# Substitutions in a nanobody against a YgjP-like metallopeptidase domain

The target is a YgjP-like metallopeptidase domain-containing protein from the Patescibacteria group, and the sequence used here may be a single domain of it. The binding site is largely helical, with nonpolar side chains lying among several charged and polar ones.

Target sequence: MDSNPYAPQGLARFRHRAKHLVLSRLAHYNALYGFRWERVSIRDQRTRWGSCSSTGTLSFNWRIAVIPAELADYVIVHELCHLKHLDHSSDFWAMVERAIPHHRACRRALRQIDRLIASRV

Starting nanobody (VHH) sequence: DVQLQASGGGSVQAGGSLRLSCVASQNIISISILGWYRQVPGSQRERVALIVGELIKYAGSVEGRFTISRDNAKNSIYLQMNNLKPEDSAVYYCRALFSSDYWGQGTQVTVSS

Co-folded model of the target and the binder:
């Protein structure tokens, strides 16, 4: 039985998939940065793809598991870099760019995907 | 620079099927927002289907009849069109959007009663 991410039982499976993806990709990218985080949380918030609290909780939208891998990586690196810089200064973006040189294009694409998810077509 | 080459259009009877193909000249399919659009003369181009990652959306008028897909290895996107109706007649355009917005040249679909 194929699961639909928008069916109730499908959401739980995509949350597990998202957490596995995020933990794997965090470990991969953190070889470059050497940061520490306290917790990873998978959320169902339509207003953002990820966040980083001042206490070191990295949170990610479960949809990170179903978008293109390059965009998921951008979100993961973005939140990882917030462990060093909580703002969006030039220093923050320089850090993101070390791993994701085309981060501006990734951000634009994620906005378009947000609009597609919100629209009925 | 990236070029999209659309093909697979033609003439069919109502109830028939066609498969449209769109080949990109470079490897951009896996990361792009991909779509098929259609246009009849005198009207605006309308969105028919979109795919990005595992997310797919269809226009209500084609849902259940059309299927969008991609093959990353072949730099291609497809539109399988089943149970075609005369109102599906149009020029069909593929689109790939990421850092830049690329459009195919179009392929004509004509459905006769």
């Amino acid at each position: 039985m194929d699961s639909n991410p928008y069916a109730p039982q499908g959401l739980a499976r995509f949350r597990h998939r998202a957490k596995h993806l995020v933990l794997s990709r965090l470990a991969h990218y953190n070889a470059l940065y050497g940061f520490r985080w306290e917790r990873v949380s998978i959320r169902d918030q339509r207003t953002r793809w990820g966040s980083c609290s001042s206490t070191g909780t990295l949170s990610f939208n479960w949809r990170i598991a179903v978008i293109p891998a390059e965009l998921a990586d951008y979100v993961i690196v973005h939140e990882l870099c917030h462990l060093k810089h909580l703002d969006h200064s030039s220093d923050f973006w320089a850090m993101v760019e070390r791993a994701i040189p085309h981060h501006r294009a990734c951000r634009r694409a994620l906005r378009q995907i947000d609009r597609l998810i919100a629209s009925r077509v | 620079d990236v070029q999209l080459q659309a093909s697979g259009g033609g003439s069919v009877q109502a109830g028939g099927s066609l498969r449209l193909s769109c080949v990109a000249s470079q490897n951009i399919i896996s990361i792009s927002i991909l779509g098929w659009y259609r246009q009849v003369p005198g009207s605006q181009r309308e969105r028919v289907a979109l795919i990005v990652g595992e997310l797919i959306k269809y226009a209500g008028s084609v849902e259940g009849r059309f299927t969008i897909s991609r093959d990353n290895a072949k730099n291609s996107i497809y539109l399988q069109m089943n149970n075609l109706k005369p109102e599906d007649s149009a020029v069909y355009y593929c689109r790939a959007l990421f850092s830049s917005d690329y459009w195919g040249q179009g392929t004509q679909v004509t459905v006769s009663s």

Residues are numbered sequentially along each chain, not by an antibody scheme. In the starting binder, CDR1 meets target Glu70, Gln112 and Ile113. CDR2 reaches target Arg17, Val66, Pro68, Ile113 and Leu116, while CDR3 lies against target Leu71 and the stretch from His102 to Gln112.

All structures and changes in binding are computational predictions, and none has been confirmed by measurement. Each candidate is built on and compared with the current lead, which at first is the starting design.

## I33F/G53L

Binder Ile33 in CDR1 rests against target Gln112 and Ile113, and binder Gly53 in CDR2 only grazes target Val66, Ile67 and Pro68. Replacing them with phenylalanine and leucine is predicted to diminish binding greatly.

The candidate cannot be placed reliably on the target. Both substitutions add bulk near the target surface, so crowding is plausible, but their effects cannot be separated. Neither is kept.

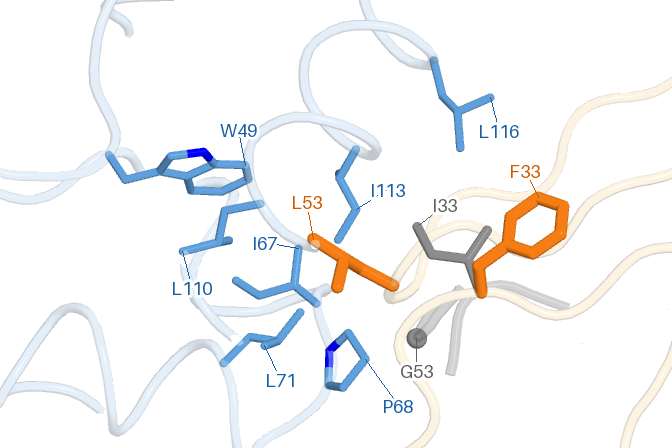
I33F/G53L is laid onto the earlier design's pose near target Ile67, Pro68, Ile113 and Leu116, with old side chains in gray, new ones in orange and target residues in blue. Dashes in these pictures mark polar contacts in a single prediction; the text counts only contacts that most of the models share.

## F98Y

This substitution adds a hydroxyl to binder Phe98 in CDR3, whose ring contacts target Leu71, His102, Ala105, Cys106 and Ala109. Predicted binding is essentially unchanged, and the current lead keeps phenylalanine.

Tyr98 retains only the contact with target Ala109, and binder Lys57 loses its hydrogen bond to the backbone of target Leu116. These reduced contacts do not explain the level outcome.

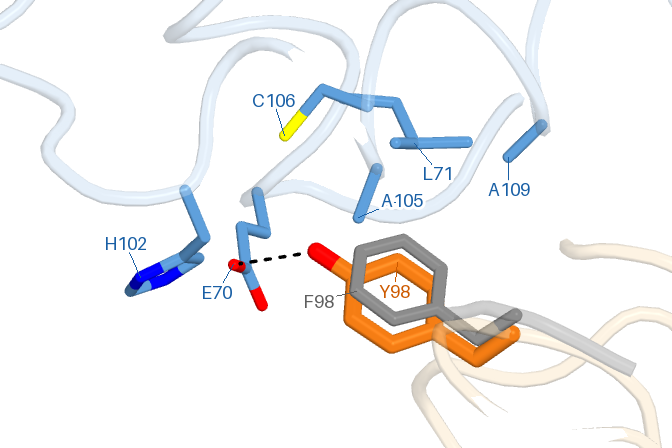
F98Y is shown with target Leu71, His102, Ala105, Cys106 and Ala109.

## E54D

Binder Glu54 in CDR2 forms a salt bridge with target Arg17. It also lies against target Val66, and their backbones share a hydrogen bond. Shortening it to aspartate is disfavored by the calculation, so glutamate stays.

No dependable model of the complex emerges. Aspartate keeps the negative charge but is one methylene shorter, which suggests that reach matters as well as charge.

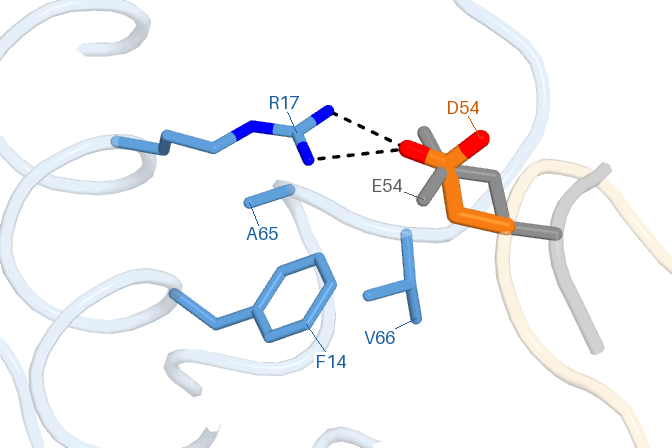
E54D is shown beside target Phe14, Arg17, Ala65 and Val66.

## K57Y

Tyrosine replaces binder Lys57, the CDR2 residue that hydrogen-bonds to the backbone of target Leu116. The result is a predicted loss, and the candidate is set aside.

Tyr57 leans on target Arg120 without making that hydrogen bond, and binder Val52 loses contact with target Pro68. A flexible amine-bearing side chain probably suits the target's exposed backbone better than a rigid ring does.

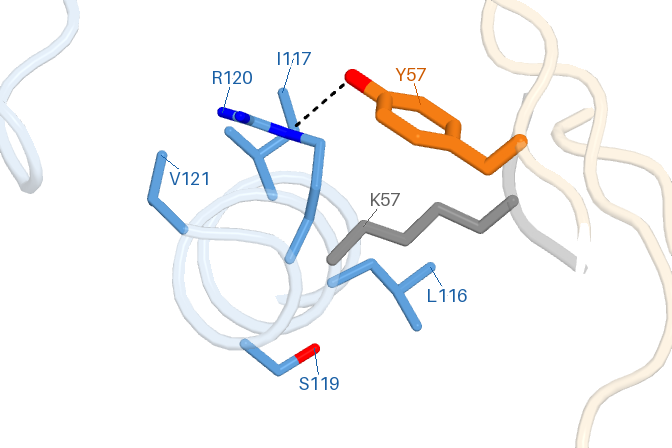
K57Y appears with target Leu116, Ile117, Ser119 and Arg120.

## I33T

Binder Ile33, which contacts target Gln112 and Ile113, becomes the smaller and more polar threonine. This candidate comes out ahead in the prediction and becomes the current lead.

Thr33 only brushes target Ile113 and Leu116, and binder Phe98 loses its contact with target Leu71, so added packing does not account for the gain. Threonine keeps the β-branching of isoleucine with less bulk, and it may let the neighboring loops settle more comfortably.

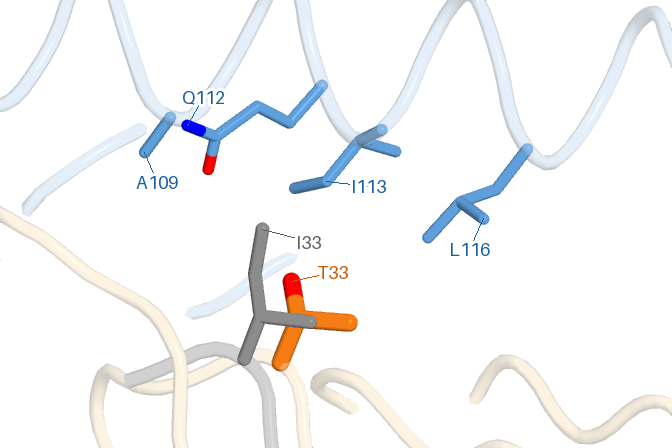
I33T is shown with target Ala109, Gln112, Ile113 and Leu116.

## E54I

Isoleucine removes the charge of binder Glu54, the partner of target Arg17 and Val66. The substitution is predicted to diminish binding and is not carried forward.

Ile54 contacts target Phe14 and Val66 and preserves the backbone hydrogen bond, but the salt bridge is gone. Elsewhere, binder Arg47 gains a hydrogen bond to the backbone of target Ser119, and binder Leu55 and Phe98 reach target Pro5 and Leu71, respectively. Binder Val52, Lys57 and Phe98 lose their respective interactions with target Pro68, Leu116 and Ala105. The new nonpolar contacts apparently fail to make up for the charge pair, although the wider rearrangement may also contribute.

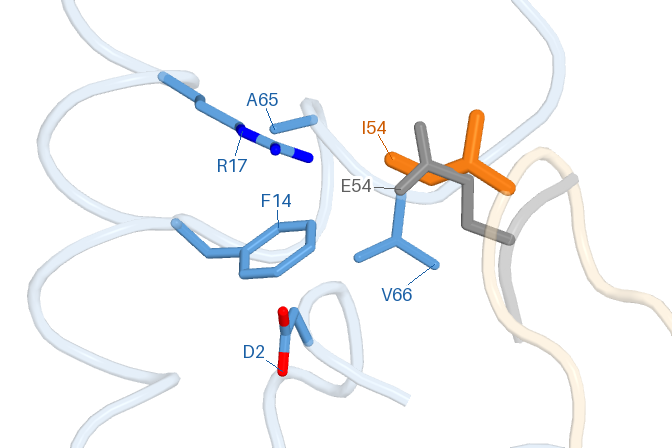
E54I is drawn among target Phe14, Arg17, Ala65 and Val66.

## I31E

Binder Ile31 in CDR1 lies against target Glu70 and is changed here to glutamate. A large predicted loss follows, and isoleucine is retained.

The candidate's position on the target is too uncertain for contacts to be assigned. A likely cause is repulsion between the new carboxylate and target Glu70, compounded by the loss of nonpolar surface.

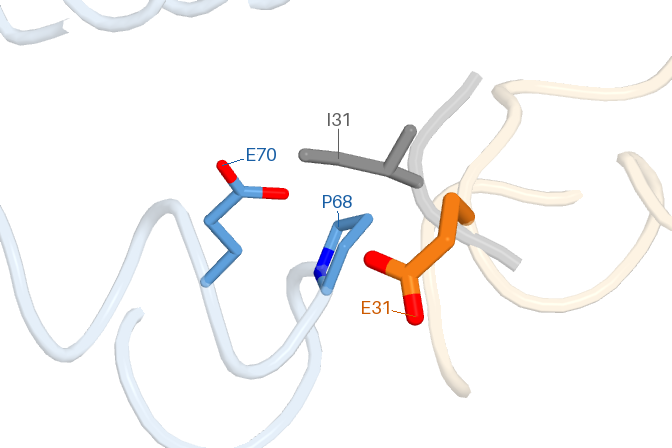
I31E is shown next to target Pro68 and Glu70.

## S30I/L97I

Binder Ser30 in CDR1 makes glancing contact with target Pro68 and Glu70, and binder Leu97 in CDR3 rests on target Gln112. With isoleucine at both positions, the candidate comes out behind in the prediction and is dropped.

Ile30 only skims target Pro68, while Ile97 still meets target Gln112. These small differences do not explain the loss or show which substitution causes it.

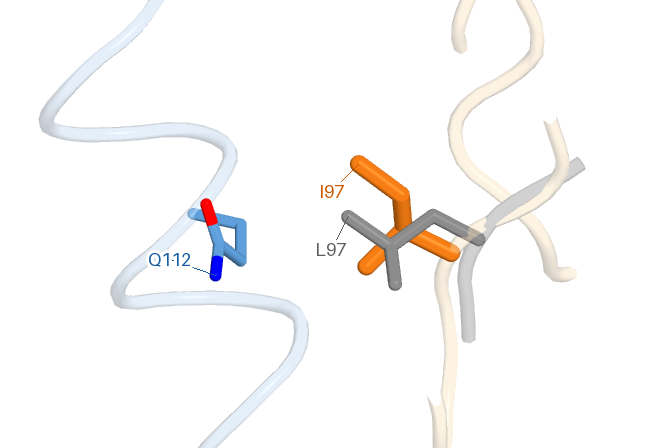
The L97I substitution is shown with target Gln112.

## S30Y/L55I

Binder Ser30, at the fringe of target Pro68 and Glu70, becomes tyrosine. Binder Leu55 in CDR2, which contacts target Val66 and Ile117 in the current lead, becomes isoleucine. Together the substitutions are predicted to boost binding, and both join Thr33 in the current lead.

Tyr30 now lies against target Glu70, and Ile55 keeps the partners that leucine had. The aromatic ring may span a gap that serine leaves open, or isoleucine may fit the nonpolar patch more closely. Neither substitution is tested alone, so the gain belongs to the pair.

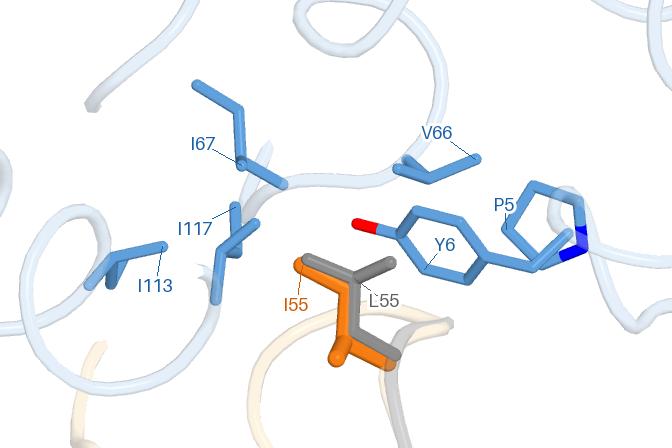
The L55I substitution is shown with target Val66, Ile67, Ile113 and Ile117.

## E54Y

Tyrosine takes the place of binder Glu54, which pairs with target Arg17 and hydrogen-bonds to the backbone of target Val66. The calculation strongly disfavors this candidate, leaving the current lead unchanged.

No reliable binding geometry is found. Tyrosine cannot form the salt bridge, and its ring may be too bulky to let the two backbones approach as they do with glutamate or isoleucine.

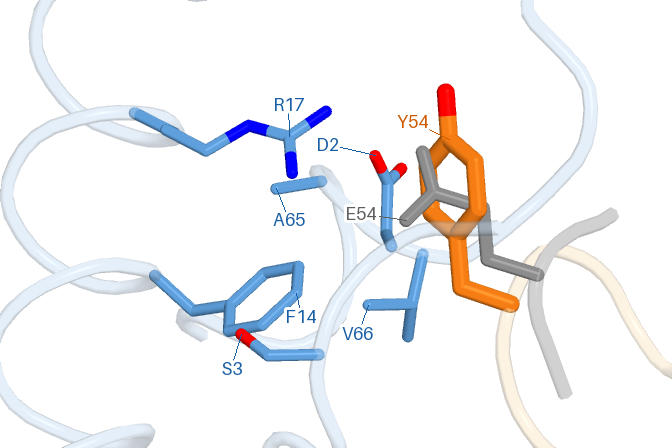
E54Y appears alongside target Phe14, Arg17, Ala65 and Val66.

## T33P

Binder Thr33, in light contact with target Ile113 and Leu116, is replaced by proline. The candidate falls far behind in the prediction, and threonine stays.

Pro33 presses against target Leu116, and binder Arg47 gains hydrogen bonds to the backbone of target Leu116 and Ser119. However, binder Ile31 loses target Glu70 and Leu71, and binder Val52 loses target Pro68. Proline restricts the backbone and lacks an amide hydrogen, so it may distort CDR1 and tilt the binder away from that side of the site.

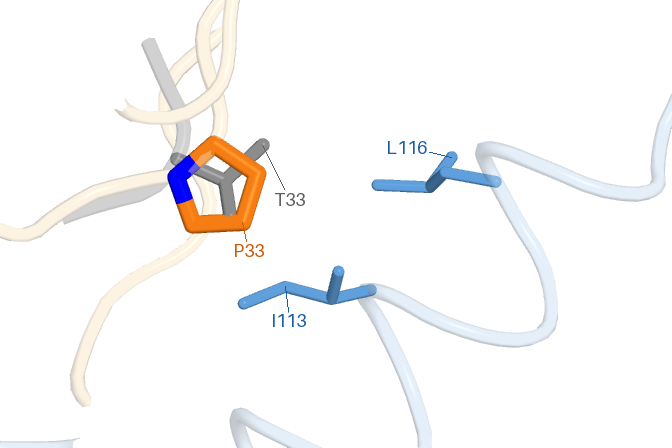
T33P is shown with target Ile113 and Leu116.

## E54W

This candidate puts tryptophan in place of binder Glu54, next to target Arg17 and Val66. It is predicted to diminish binding sharply and is discarded.

As with tyrosine, the complex cannot be modelled with confidence. Both aromatic residues bring large losses, consistent with a steric penalty on top of the missing salt bridge.

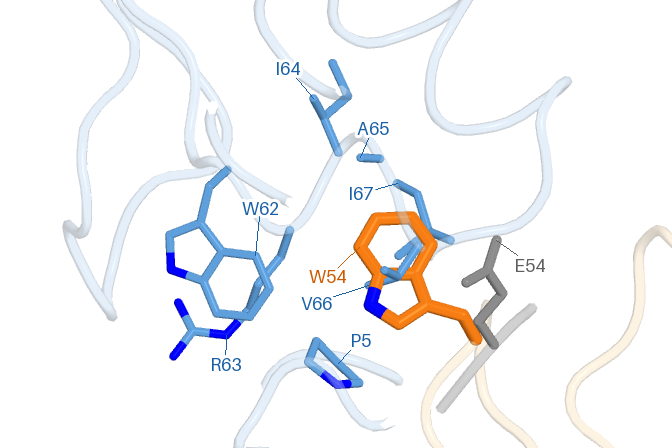
E54W is laid onto the earlier design's pose, with target Trp62, Arg63, Ala65 and Val66 drawn.

## F98W

In the current lead, binder Phe98 contacts target Ala105, Cys106 and Ala109. Enlarging it to tryptophan leaves the prediction about level, so phenylalanine remains.

Trp98 keeps those partners and extends to target Leu71 and His102. Together with the tyrosine result, this suggests that the position accepts various aromatic rings, and that touching more of the target need not improve predicted binding.

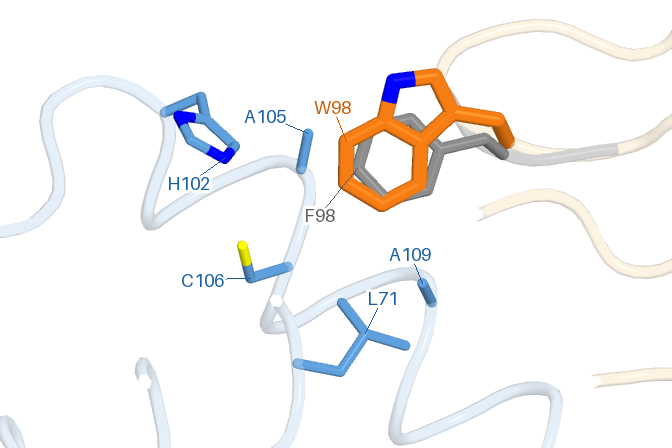
F98W is drawn with target Leu71, His102, Ala105, Cys106 and Ala109.

## L50W

Binder Leu50 in CDR2, which touches target Leu116, is enlarged to tryptophan. The calculation favors the substitution, and it enters the current lead.

Trp50 holds on to target Leu116 and also reaches Ile117 and Val121. The broad indole ring probably covers more of this nonpolar patch, where the target's last helix gives way to its tail, than leucine can.

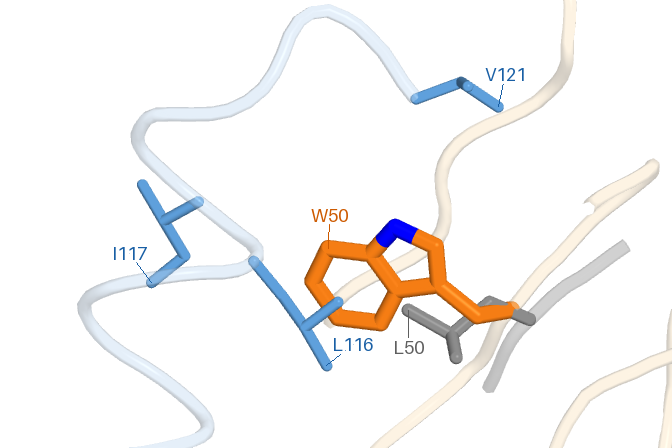
L50W is shown with target Leu116, Ile117 and Val121.

## I31M/W50V

Methionine replaces binder Ile31, which contacts target Glu70 and Leu71, and valine replaces binder Trp50, which covers target Leu116, Ile117 and Val121. The pair gives a predicted loss and is not adopted.

Met31 retains only target Glu70, and Val50 only target Leu116. Reduced nonpolar coverage is the likely reason and agrees with the L50W result, although the share of each substitution is unknown.

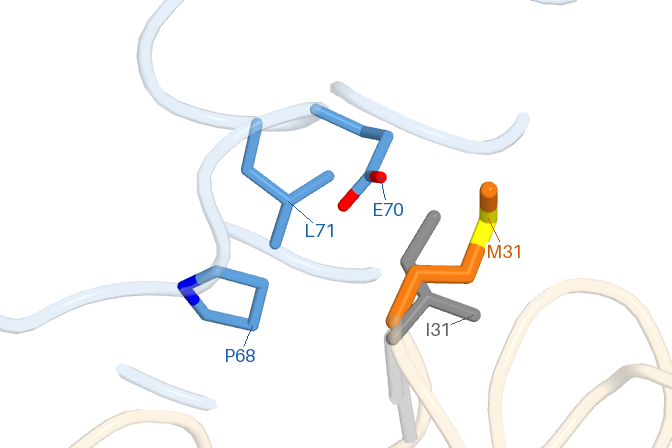
The I31M substitution is shown with target Pro68, Glu70 and Leu71.

## I31F

Binder Ile31, set against target Glu70 and Leu71, is exchanged for phenylalanine. This candidate is disfavored by the calculation, and the current lead stands.

Although larger, Phe31 makes only marginal contact with target Pro68 and Glu70. Hydrophobicity alone seems insufficient here, and the compact, branched shape of isoleucine probably fits where a flat ring does not.

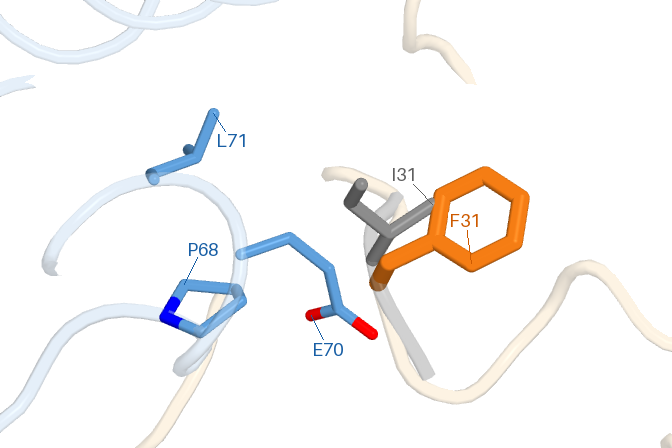
I31F appears beside target Pro68, Glu70 and Leu71.

## E54D in the updated background

Aspartate again replaces binder Glu54, the partner of target Arg17 and Val66, now in a binder carrying Tyr30, Thr33, Trp50 and Ile55. The candidate comes out behind in the prediction, and glutamate is kept.

This time Asp54 is modelled with the salt bridge, the backbone hydrogen bond and the contact with target Val66 all intact, so the contacts alone do not explain the loss. The shorter side chain may make the same interactions with poorer geometry.

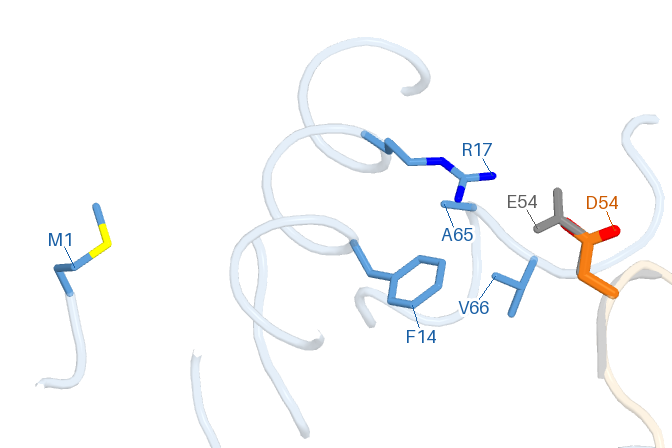
E54D is shown with target Phe14, Arg17, Ala65 and Val66.

## The resulting design: S30Y/I33T/L50W/L55I

The best design overall carries S30Y/I33T/L50W/L55I. It comes out far ahead of the starting nanobody in the prediction, and its interface is modelled with confidence.

Final sequence: DVQLQASGGGSVQAGGSLRLSCVASQNIIYISTLGWYRQVPGSQRERVAWIVGEIIKYAGSVEGRFTISRDNAKNSIYLQMNNLKPEDSAVYYCRALFSSDYWGQGTQVTVSS

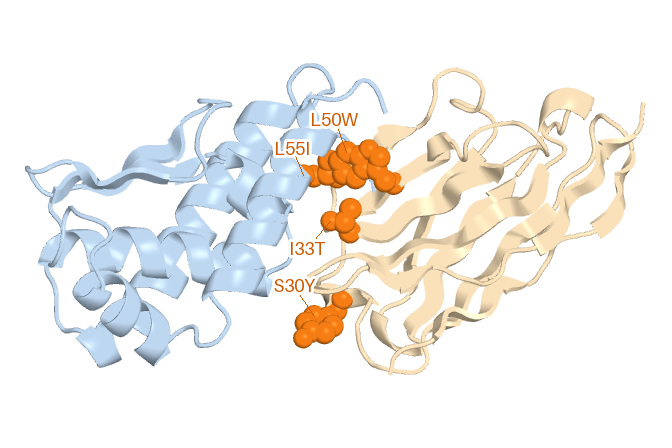
The whole final complex is shown with the target in pale blue, the binder in pale orange and the side chains of S30Y/I33T/L50W/L55I as orange spheres.

## What the target wants from a binder

The predictions favor glutamate at binder position 54, where it forms a salt bridge with target Arg17 beside a backbone hydrogen bond to target Val66. Shorter, aliphatic and aromatic replacements all fall behind. Around it, they favor a nonpolar CDR2 face, with a broad ring at position 50 over target Leu116, Ile117 and Val121. Binder Val52 adds contact with target Pro68 and Ile113, and binder Ile55 with target Val66 and Ile117. Long hydrogen-bond donors engage the target's C-terminal backbone in the final model, binder Lys57 at target Ile117 and Ser119 and the binder's framework Arg47 at target Val121.

In CDR1, the calculation prefers isoleucine at position 31, against target Glu70 and Leu71, and the small threonine at position 33. Binder Tyr30 is favored in combination with Ile55. In CDR3, binder Leu97 meets target Gln112, and position 98 places an aromatic ring near target Ala109, with phenylalanine, tyrosine and tryptophan faring about equally.

The largest predicted losses mark what to avoid in the binder: an aromatic ring at position 54, a negative charge at position 31 facing target Glu70, proline at position 33, and added bulk at positions 33 and 53 together.